# Mutating a nanobody against an Actinomadura anti-sigma regulatory factor

The target is an anti-sigma regulatory factor (Ser/Thr protein kinase) from Actinomadura.

Target sequence: MITTPDCLLLSMLASKAAPGLARTLTRARLHKWDCAHISDDAFLIASELITNAVAATPGEEIRYQCSRDVAGVLIAVWDASTVSPQPRPLVELTLDTLDVSEEHWDDNGGRGLPIVTALAAECGYSSDPTGGKWVWARLKP

Starting nanobody, numbered sequentially: QVQLQESGGGLVQPGGSLRLSCAASGSLFVAYSMGWYRQPPGKQREWVATINAFGDIKYADSVKGRFAISRDNAKNTVYLQMNDLKPEDTAVYYCNAQSPPDESWGQGTQVTVSS

Here is the predicted structure of the unmutated complex.
């Protein structure tokens, strides 16, 4: 685990415990940064990204980053897979939360999970030069 | 954003050594994947080496065994130790910092390997 005032970065196994650990540590950081008001969105994004990483590489290493800078709060998850993130049904921002329209996450293999796209100010993914990929989302507090 | 400043370039004879340094600004250095790229005269920029936040390292085949990348998180600095230099290593060497979604480049430092 690597920690500074502005960054939490940890390695963990792709398991059922991963989302809970990330949530606990992220909660502490958001409170420290006076960003507790984005906690629900941050936890949902983190859980979605981690769940996708666990599905891509079960039982292998995944990496979780929660950091802040002038652009906002960044949540990112790394796994060893080079395959684009698997899509889940989009949860539309309606009074009926299951009113989905189009569920394939992206047409180019480039970015965007349905829930993450709905909640984040921006999101995407990129290859890591040392292997694997990051899927990331930015929140504006 | 992060600012990057390379140093340590120069003129060296074949078989010689140089150590490049890249000083980074900002509080997020520990999270960066730090790398070196180079642009030989008249050619496109090419990747040389990367060290990520967890210490994983990869090298281009052309430099394996001769170059060593390292980082010092306390000094916000990444290094490239270059040994057994060859004329083909002549290039402007650039420091690169990546933290999704951000990427930053230094201004470059010239390395010339000539007899």
């Amino acid at each position: 685990m690597i920690t500074t005032p502005d960054c939490l970065l940890l390695s963990m196994l792709a398991s059922k415990a991963a989302p809970g650990l990330a949530r606990t540590l992220t909660r502490a950081r958001l409170h420290k940064w006076d960003c507790a008001h984005i906690s629900d969105d941050a936890f949902l994004i983190a859980s979605e990204l981690i769940t996708n990483a666990v599905a891509a590489t079960p039982g292998e290493e995944i990496r979780y980053q929660c950091s802040r800078d002038v652009a906002g709060v960044l949540i990112a998850v790394w796994d060893a897979s080079t395959v684009s993130p698997q899509p889940r049904p989009l949860v539309e921002l309606t009074l009926d939360t299951l009113d989905v329209s189009e569920e394939h996450w992206d047409d180019n293999g480039g970015r965007g999970l349905p829930i993450v796209t709905a909640l984040a100010a921006e999101c995407g993914y990129s290859s890591d030069p040392t292997g694997g990929k990051w899927v990331w989302a930015r929140l504006k507090p | 954003q992060v600012q990057l400043q390379e140093s340590g370039g120069g003129l060296v004879q074949p078989g010689g050594s140089l150590r490049l340094s890249c000083a980074a600004s900002g509080s997020l250095f520990v999270a960066y994947s730090m790398g070196w790229y180079r642009q030989p005269p008249g050619k496109q920029r090419e990747w040389v080496a990367t060290i990520n936040a967890f210490g994983d390292i990869k090298y281009a085949d052309s430099v394996k065994g001769r170059f060593a990348i390292s980082r010092d998180n306390a000094k916000n600095t990444v290094y490239l130790q270059m040994n057994d230099l060859k004329p083909e290593d002549t290039a402007v060497y650039y420091c690169n910092a990546q933290s999704p979604p951000d990427e930053s480049w230094g201004q470059g430092t010239q390395v010339t390997v000539s007899s």

All structures and binding effects here are model predictions, and experiments might show otherwise.

## Round 1: S27E/N52L

Does S27E/N52L compromise recognition of the target?

Prediction: Yes, recognition is severely compromised.

In CDR1, S27 hydrogen-bonds to target D6, whereas glutamate brings a like charge beside it. In CDR2, N52 hydrogen-bonds to target T130, which leucine only grazes. Either change could be costly, and the starting design remains the running best.

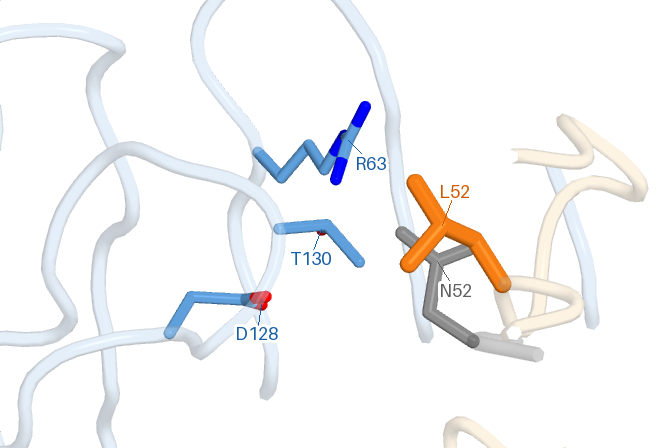
N52L near target R63, D128 and T130, with the old side chain gray, the new one orange and target residues blue. In every panel, a dashed line is a polar contact in that particular model; some don't hold up in repeat predictions, and the text doesn't count them.

## Round 2: S27T/F54V

Is the interaction with the target likely to be reinforced by S27T/F54V?

Prediction: No, it is likely left as is.

Threonine keeps the hydroxyl and the hydrogen bond to target D6, adding some packing. In CDR2, F54 spreads over target I2, L9, L10, S11 and R63, while valine reaches only R63. The changes may offset each other, and neither is kept.

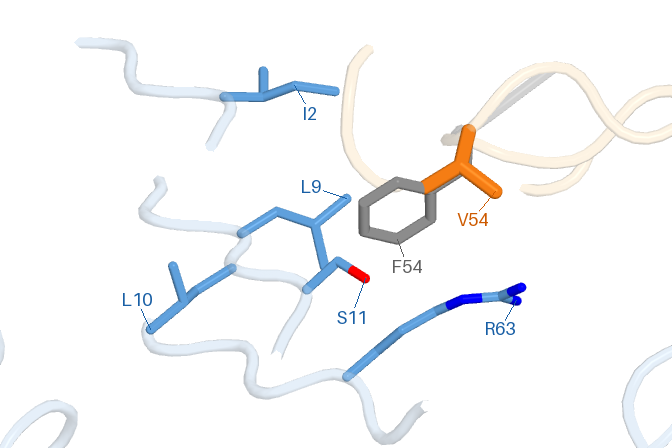
F54V with target I2, L9, L10, S11 and R63.

## Round 3: F54L/K58R

Would you expect F54L/K58R to destabilise the binder–target complex?

Prediction: Yes, the complex is likely destabilised.

Leucine, like valine, retains only the contact with target R63. In CDR2, R58 rests on target T130 as lysine does and adds a hydrogen bond to the target P129 backbone. Since a similar loss at position 54 is tolerated in round 2, the contacts do not fully explain this decline.

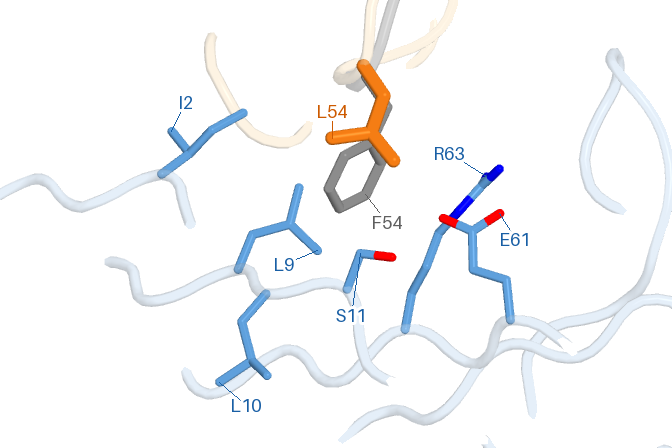
F54L with target I2, L9, L10, S11, E61 and R63.

## Round 4: V30M/D102Q

Quick question: does V30M/D102Q improve predicted binding?

Prediction: No, binding stays about the same.

In CDR3, glutamine replaces D102's like-charge encounter with target D69 by a hydrogen bond. In CDR1, however, methionine touches only target I2, where V30 also covers T4. A gain may be cancelling a loss, and the starting design stands.

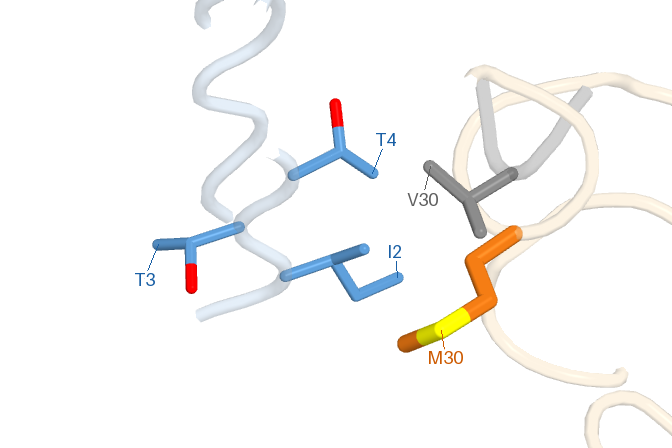
V30M beside target I2, T3 and T4.

## Round 5: A53S/S99P

Any predicted binding penalty from A53S/S99P?

Prediction: None, and no bonus either.

Position 53 in CDR2 only skims target I2 and L9, whether alanine or serine. In CDR3, proline gives up S99's faint contact with target Q65. With so little direct contact at stake, a neutral result is plausible. The pair is set aside.

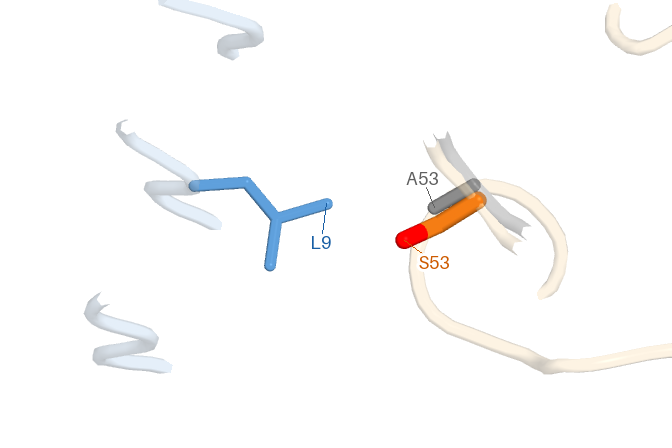
A53S near target L9.

## Round 6: L28N/S33A/A53S

Does L28N/S33A/A53S give better predicted affinity than the running best has?

Prediction: Yes, better affinity.

In CDR1, L28 lies against target D6 and D69, an acidic setting for a greasy side chain. Asparagine instead hydrogen-bonds to the target R68 backbone. Nearby, alanine settles against target P129, which S33 hardly reaches, while position 53 stays peripheral. Binder S27 loses its bond to target D6.

Both CDR1 mutations make chemical sense, but their shares cannot be separated. All three are carried forward in the new running best.

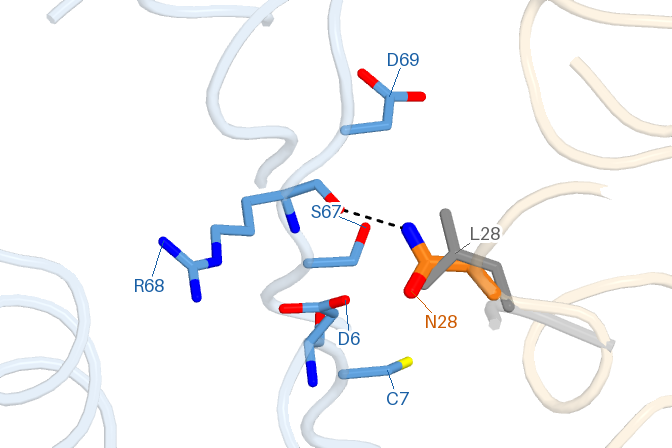
L28N with target D6, C7, S67, R68 and D69.

## Round 7: D56L/K58R/P100M

Does D56L/K58R/P100M compromise recognition of the target?

Prediction: Yes, it is badly compromised.

Leucine removes the salt bridge from CDR2's D56 to target R63, and arginine loses the hydrogen bond K58 now makes to the target T130 backbone. In CDR3, methionine keeps P100's packing on target W134 and W136 and extends to L74 and A76. The extra packing apparently cannot offset the lost polar contacts or proline's rigidity.

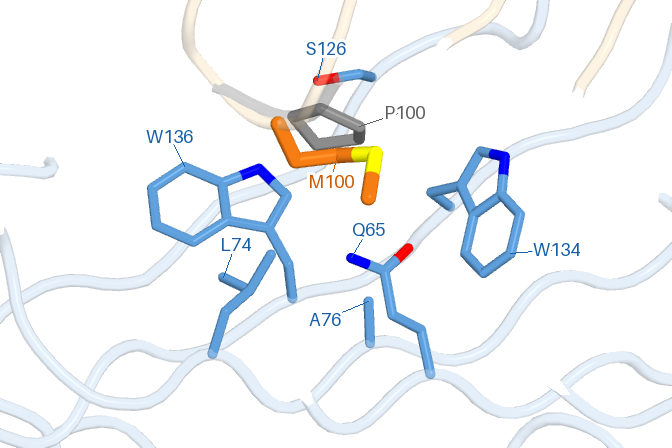
P100M with target Q65, L74, A76, S126, W134 and W136.

## Round 8: A31L/P100R

Is the interaction likely to be reinforced by A31L/P100R?

Prediction: No, it is likely undermined, and heavily.

The binder adopts a different pose. Arginine leaves the target W134 and W136 rings that P100 occupies and moves to target S127 and P129. In CDR1, leucine lands on those tryptophans, whereas A31 only brushes target C7, L9 and Q65. The larger side chains may not fit the original arrangement.

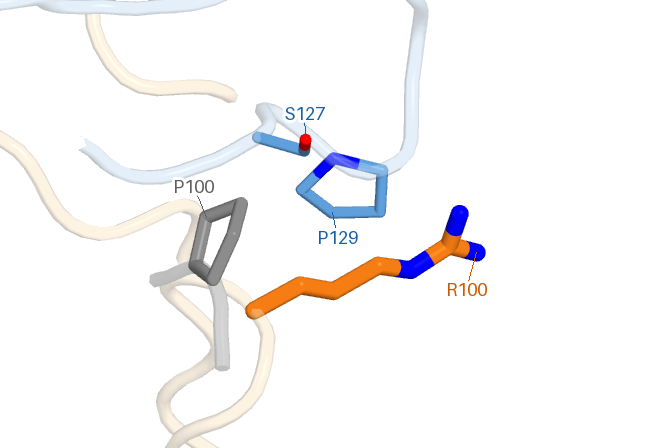
P100R near target S127 and P129, with the old binder laid onto the new pose.

## Round 9: S99G

Would you expect S99G to destabilise the complex?

Prediction: No, the complex is likely stabilised.

Glycine drops serine's marginal contact with target Q65 and makes no lasting contact itself. Elsewhere, binder V30 gains target L9, binder F54 gains target I2, and binder Q98 gains target P129. Binder D102 also no longer sits close to target D69. Glycine's backbone freedom may let CDR3 seat the binder better. S99G joins the running best.

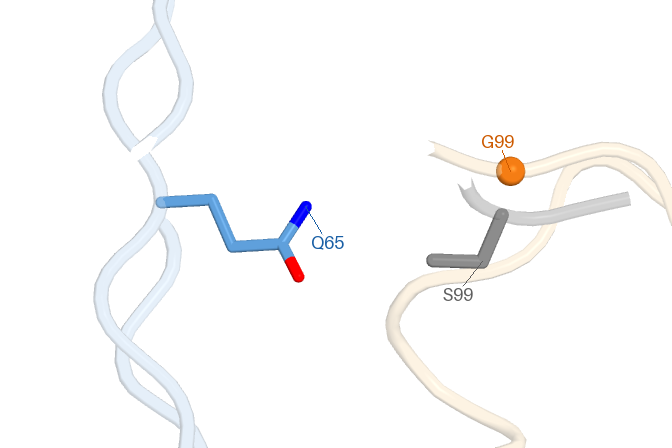
S99G near target Q65.

## Round 10: N52H/D56Q

Quick question: does N52H/D56Q improve predicted binding?

Prediction: No, it binds far worse.

Histidine trades N52's hydrogen bond to target T130 for bonds to target R63 and D128. Neutral glutamine cannot reproduce D56's salt bridge and scarcely meets target R63. The new hydrogen bonds seem a poor substitute for the original pairings.

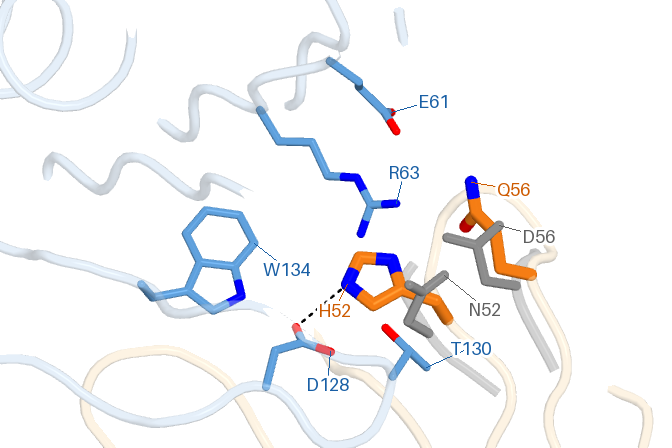
N52H/D56Q with target E61, R63, D128, T130 and W134.

## Round 11: F54Y/D56E/P100E

Any predicted binding penalty from F54Y/D56E/P100E?

Prediction: Yes, a large penalty.

Tyrosine hydrogen-bonds to the target L10 backbone and meets W134, but gives up F54's packing on target I2, L9 and L10. E56 preserves the salt bridge to target R63. E100 hydrogen-bonds to target S126, yet loses proline's contact with A76 and puts a charge against the target tryptophans. More polar groups on these hydrophobic patches may explain the cost.

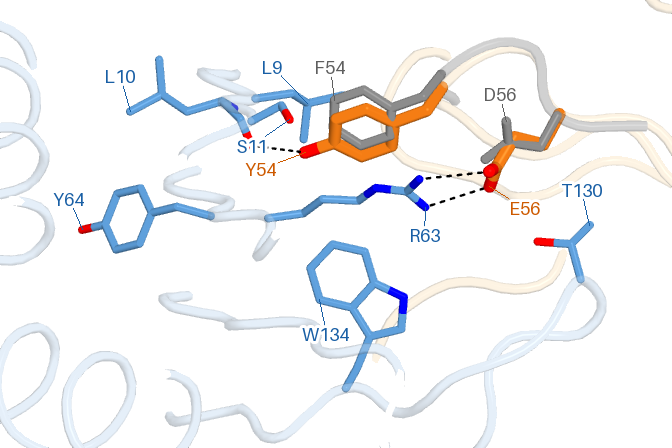
F54Y/D56E with target L9, L10, S11, R63, T130 and W134.

## Round 12: D56T/P100Y/P101I

Does D56T/P100Y/P101I give better predicted affinity than the running best has?

Prediction: No, much poorer affinity.

Threonine leans on target T130 but forfeits the salt bridge to R63. Tyrosine covers P100's patch, adding target L74 and a hydrogen bond to target Q65. Next along CDR3, isoleucine keeps P101's contact with target W136 but not L74. Losing the charge pair could hurt, as could removing both prolines from the loop.

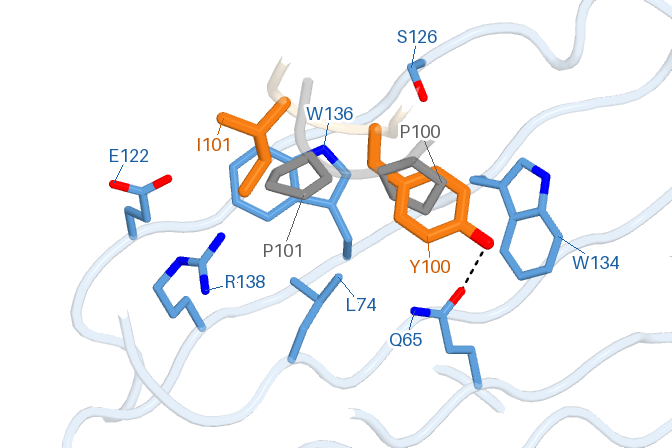
P100Y/P101I with target Q65, L74, W134, W136 and R138.

## Round 13: N28W

Does N28W compromise recognition of the target?

Prediction: Yes, recognition is compromised.

Like asparagine, tryptophan hydrogen-bonds to the target R68 backbone, and it adds packing on target S67, R68, D69 and L74. Meanwhile binder V30 loses target L9, so the bulky ring may be nudging CDR1 out of place. A larger contact area is no guarantee of improvement.

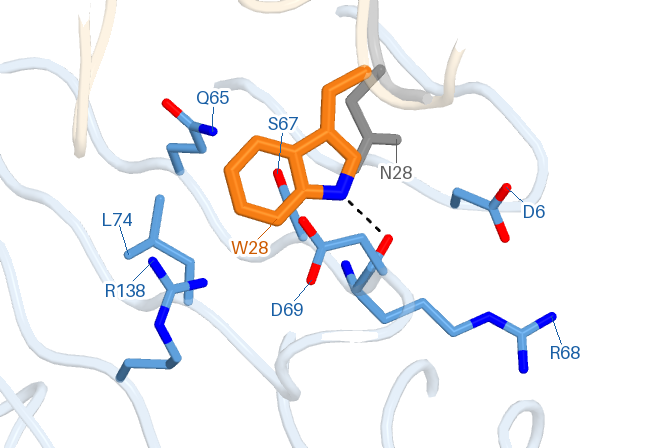
N28W with target S67, R68, D69 and L74.

## Round 14: A31T/S53N/F54Y

Is the interaction likely to be reinforced by A31T/S53N/F54Y?

Prediction: No, it is likely undermined.

Threonine rests against target C7 and Q65, which A31 only brushes, and N53 stays as peripheral as serine. Tyrosine again gives up F54's contacts with target I2, L9 and L10, lying on R63 and W134. Its hydroxyl may suit this site poorly, though the mutation is not tested alone.

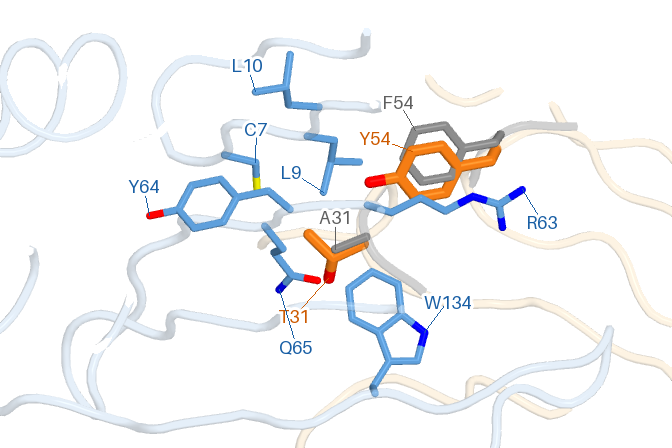
F54Y/A31T with target C7, L9, L10, R63, Q65 and W134.

## Round 15: N28D/S53G

Would you expect N28D/S53G to destabilise the complex?

Prediction: Yes, it is likely destabilised by a wide margin.

Aspartate lacks asparagine's hydrogen-bond donor and leaves the target R68 backbone for target T4. Its charge may also be unwelcome near target D6 and D69. Glycine loses only S53's faint contact with target L9, though it could loosen CDR2.

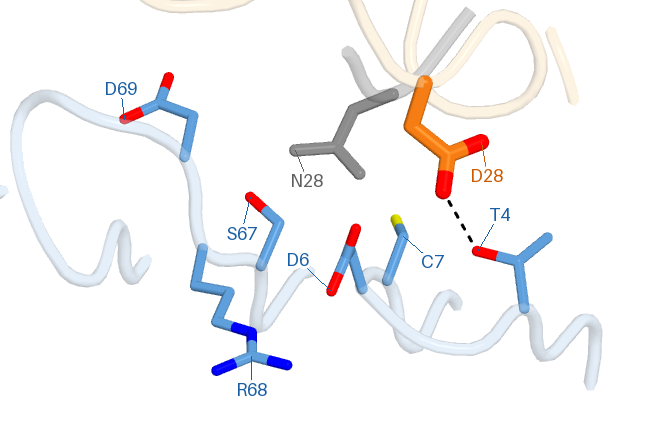
N28D with target T4, D6, R68 and D69.

## Round 16: A33D/F54V

Quick question: does A33D/F54V improve predicted binding?

Prediction: No, binding drops sharply.

Aspartate replaces A33's packing on target P129 with a negative charge close to target D128. Valine again keeps only target R63, and binder T50 and N52 lose packing on target P129 and T130, respectively. Because F54V is tolerated in round 2, repulsion is the likelier cause, although the backgrounds differ.

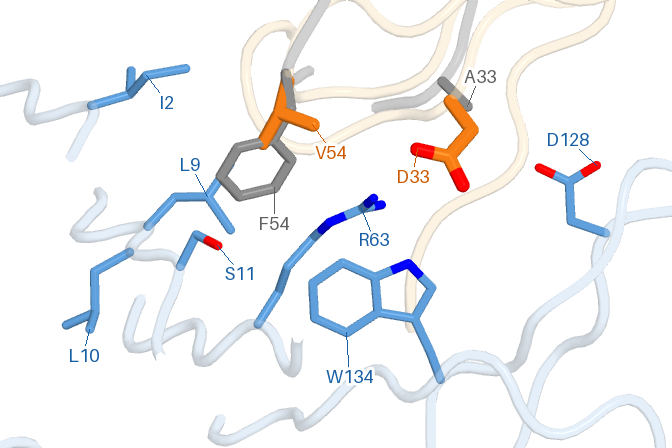
F54V/A33D with target I2, L9, L10, R63 and D128.

## Round 17: N28L/D56E/E103S

Any predicted binding penalty from N28L/D56E/E103S?

Prediction: None, and no bonus either.

Leucine swaps the bond to the target R68 backbone for packing on target D6 and D69, and binder S27 regains its bond to D6. E56 keeps the salt bridge to target R63. Position 103 in CDR3 has no lasting contact either way. This suggests that N28 is replaceable and that D56E alone does not account for round 11. The running best is unchanged.

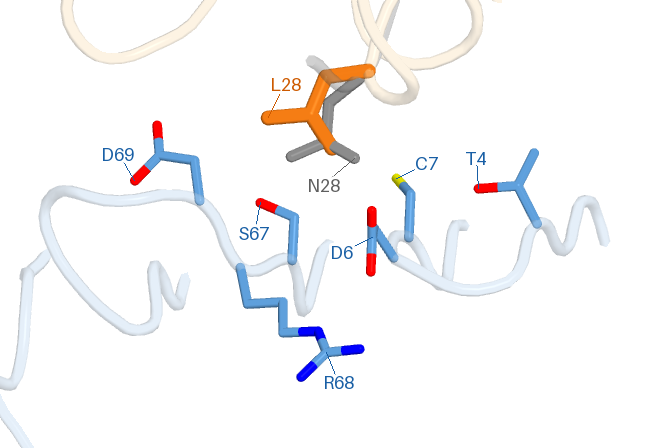
N28L with target D6, R68 and D69.

## Round 18: T50L/P101T

Does T50L/P101T give better predicted affinity than the running best has?

Prediction: Yes, affinity improves.

In CDR2, leucine gives up T50's contact with target T130 but offers target P129 a wholly nonpolar partner. Threonine keeps P101's packing on target L74 and W136 and adds a hydrogen bond to target R138. The binder P100 backbone also bonds to target S126, while binder F54 shifts from target I2 and L10 toward W134. Either mutation could drive the gain, and both are kept.

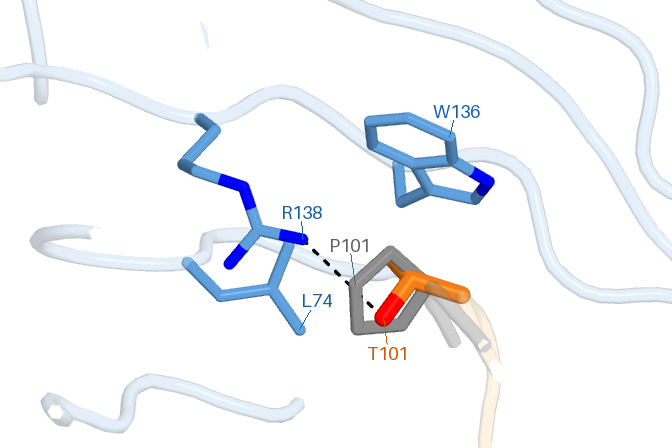
P101T with target L74, W136 and R138.

## The best design

The overall best carries L28N/S33A/T50L/A53S/S99G/P101T. It is predicted to bind far better than the starting nanobody, with a confidently modelled interface.

Final sequence: QVQLQESGGGLVQPGGSLRLSCAASGSNFVAYAMGWYRQPPGKQREWVALINSFGDIKYADSVKGRFAISRDNAKNTVYLQMNDLKPEDTAVYYCNAQGPTDESWGQGTQVTVSS

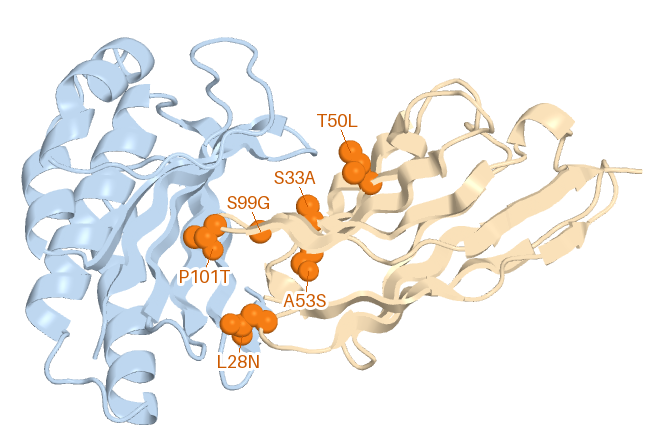
The final complex, with the target pale blue, the binder pale orange and side chains that differ from the start as orange spheres.

## What this target wants

Around the target's P129–T130 loop, the predictions favor nonpolar packing from binder A33 and L50, supported by Q98 and K58, and a hydrogen bond from N52. They also favor an acidic residue at binder position 56 to pair with target R63. Every design lacking that charge fares far worse, though each carries other mutations too.

On the target's strands, the favored binder residues are V30, covering target I2, T4, C7 and L9, and F54, covering target L9, S11, R63 and W134. In CDR3, the models favor a flexible G99, a compact P100 against target A76 and W134, and a T101 that packs on target L74 and W136 while bonding to R138. Binder position 28 accepts asparagine or leucine.

The predictions argue against acidic side chains at binder positions 27, 28 and 33, near the target's aspartates, against tryptophan at 28, and against large or charged replacements for P100. Most of this evidence comes from combined mutations, since only S99G and N28W are tested alone.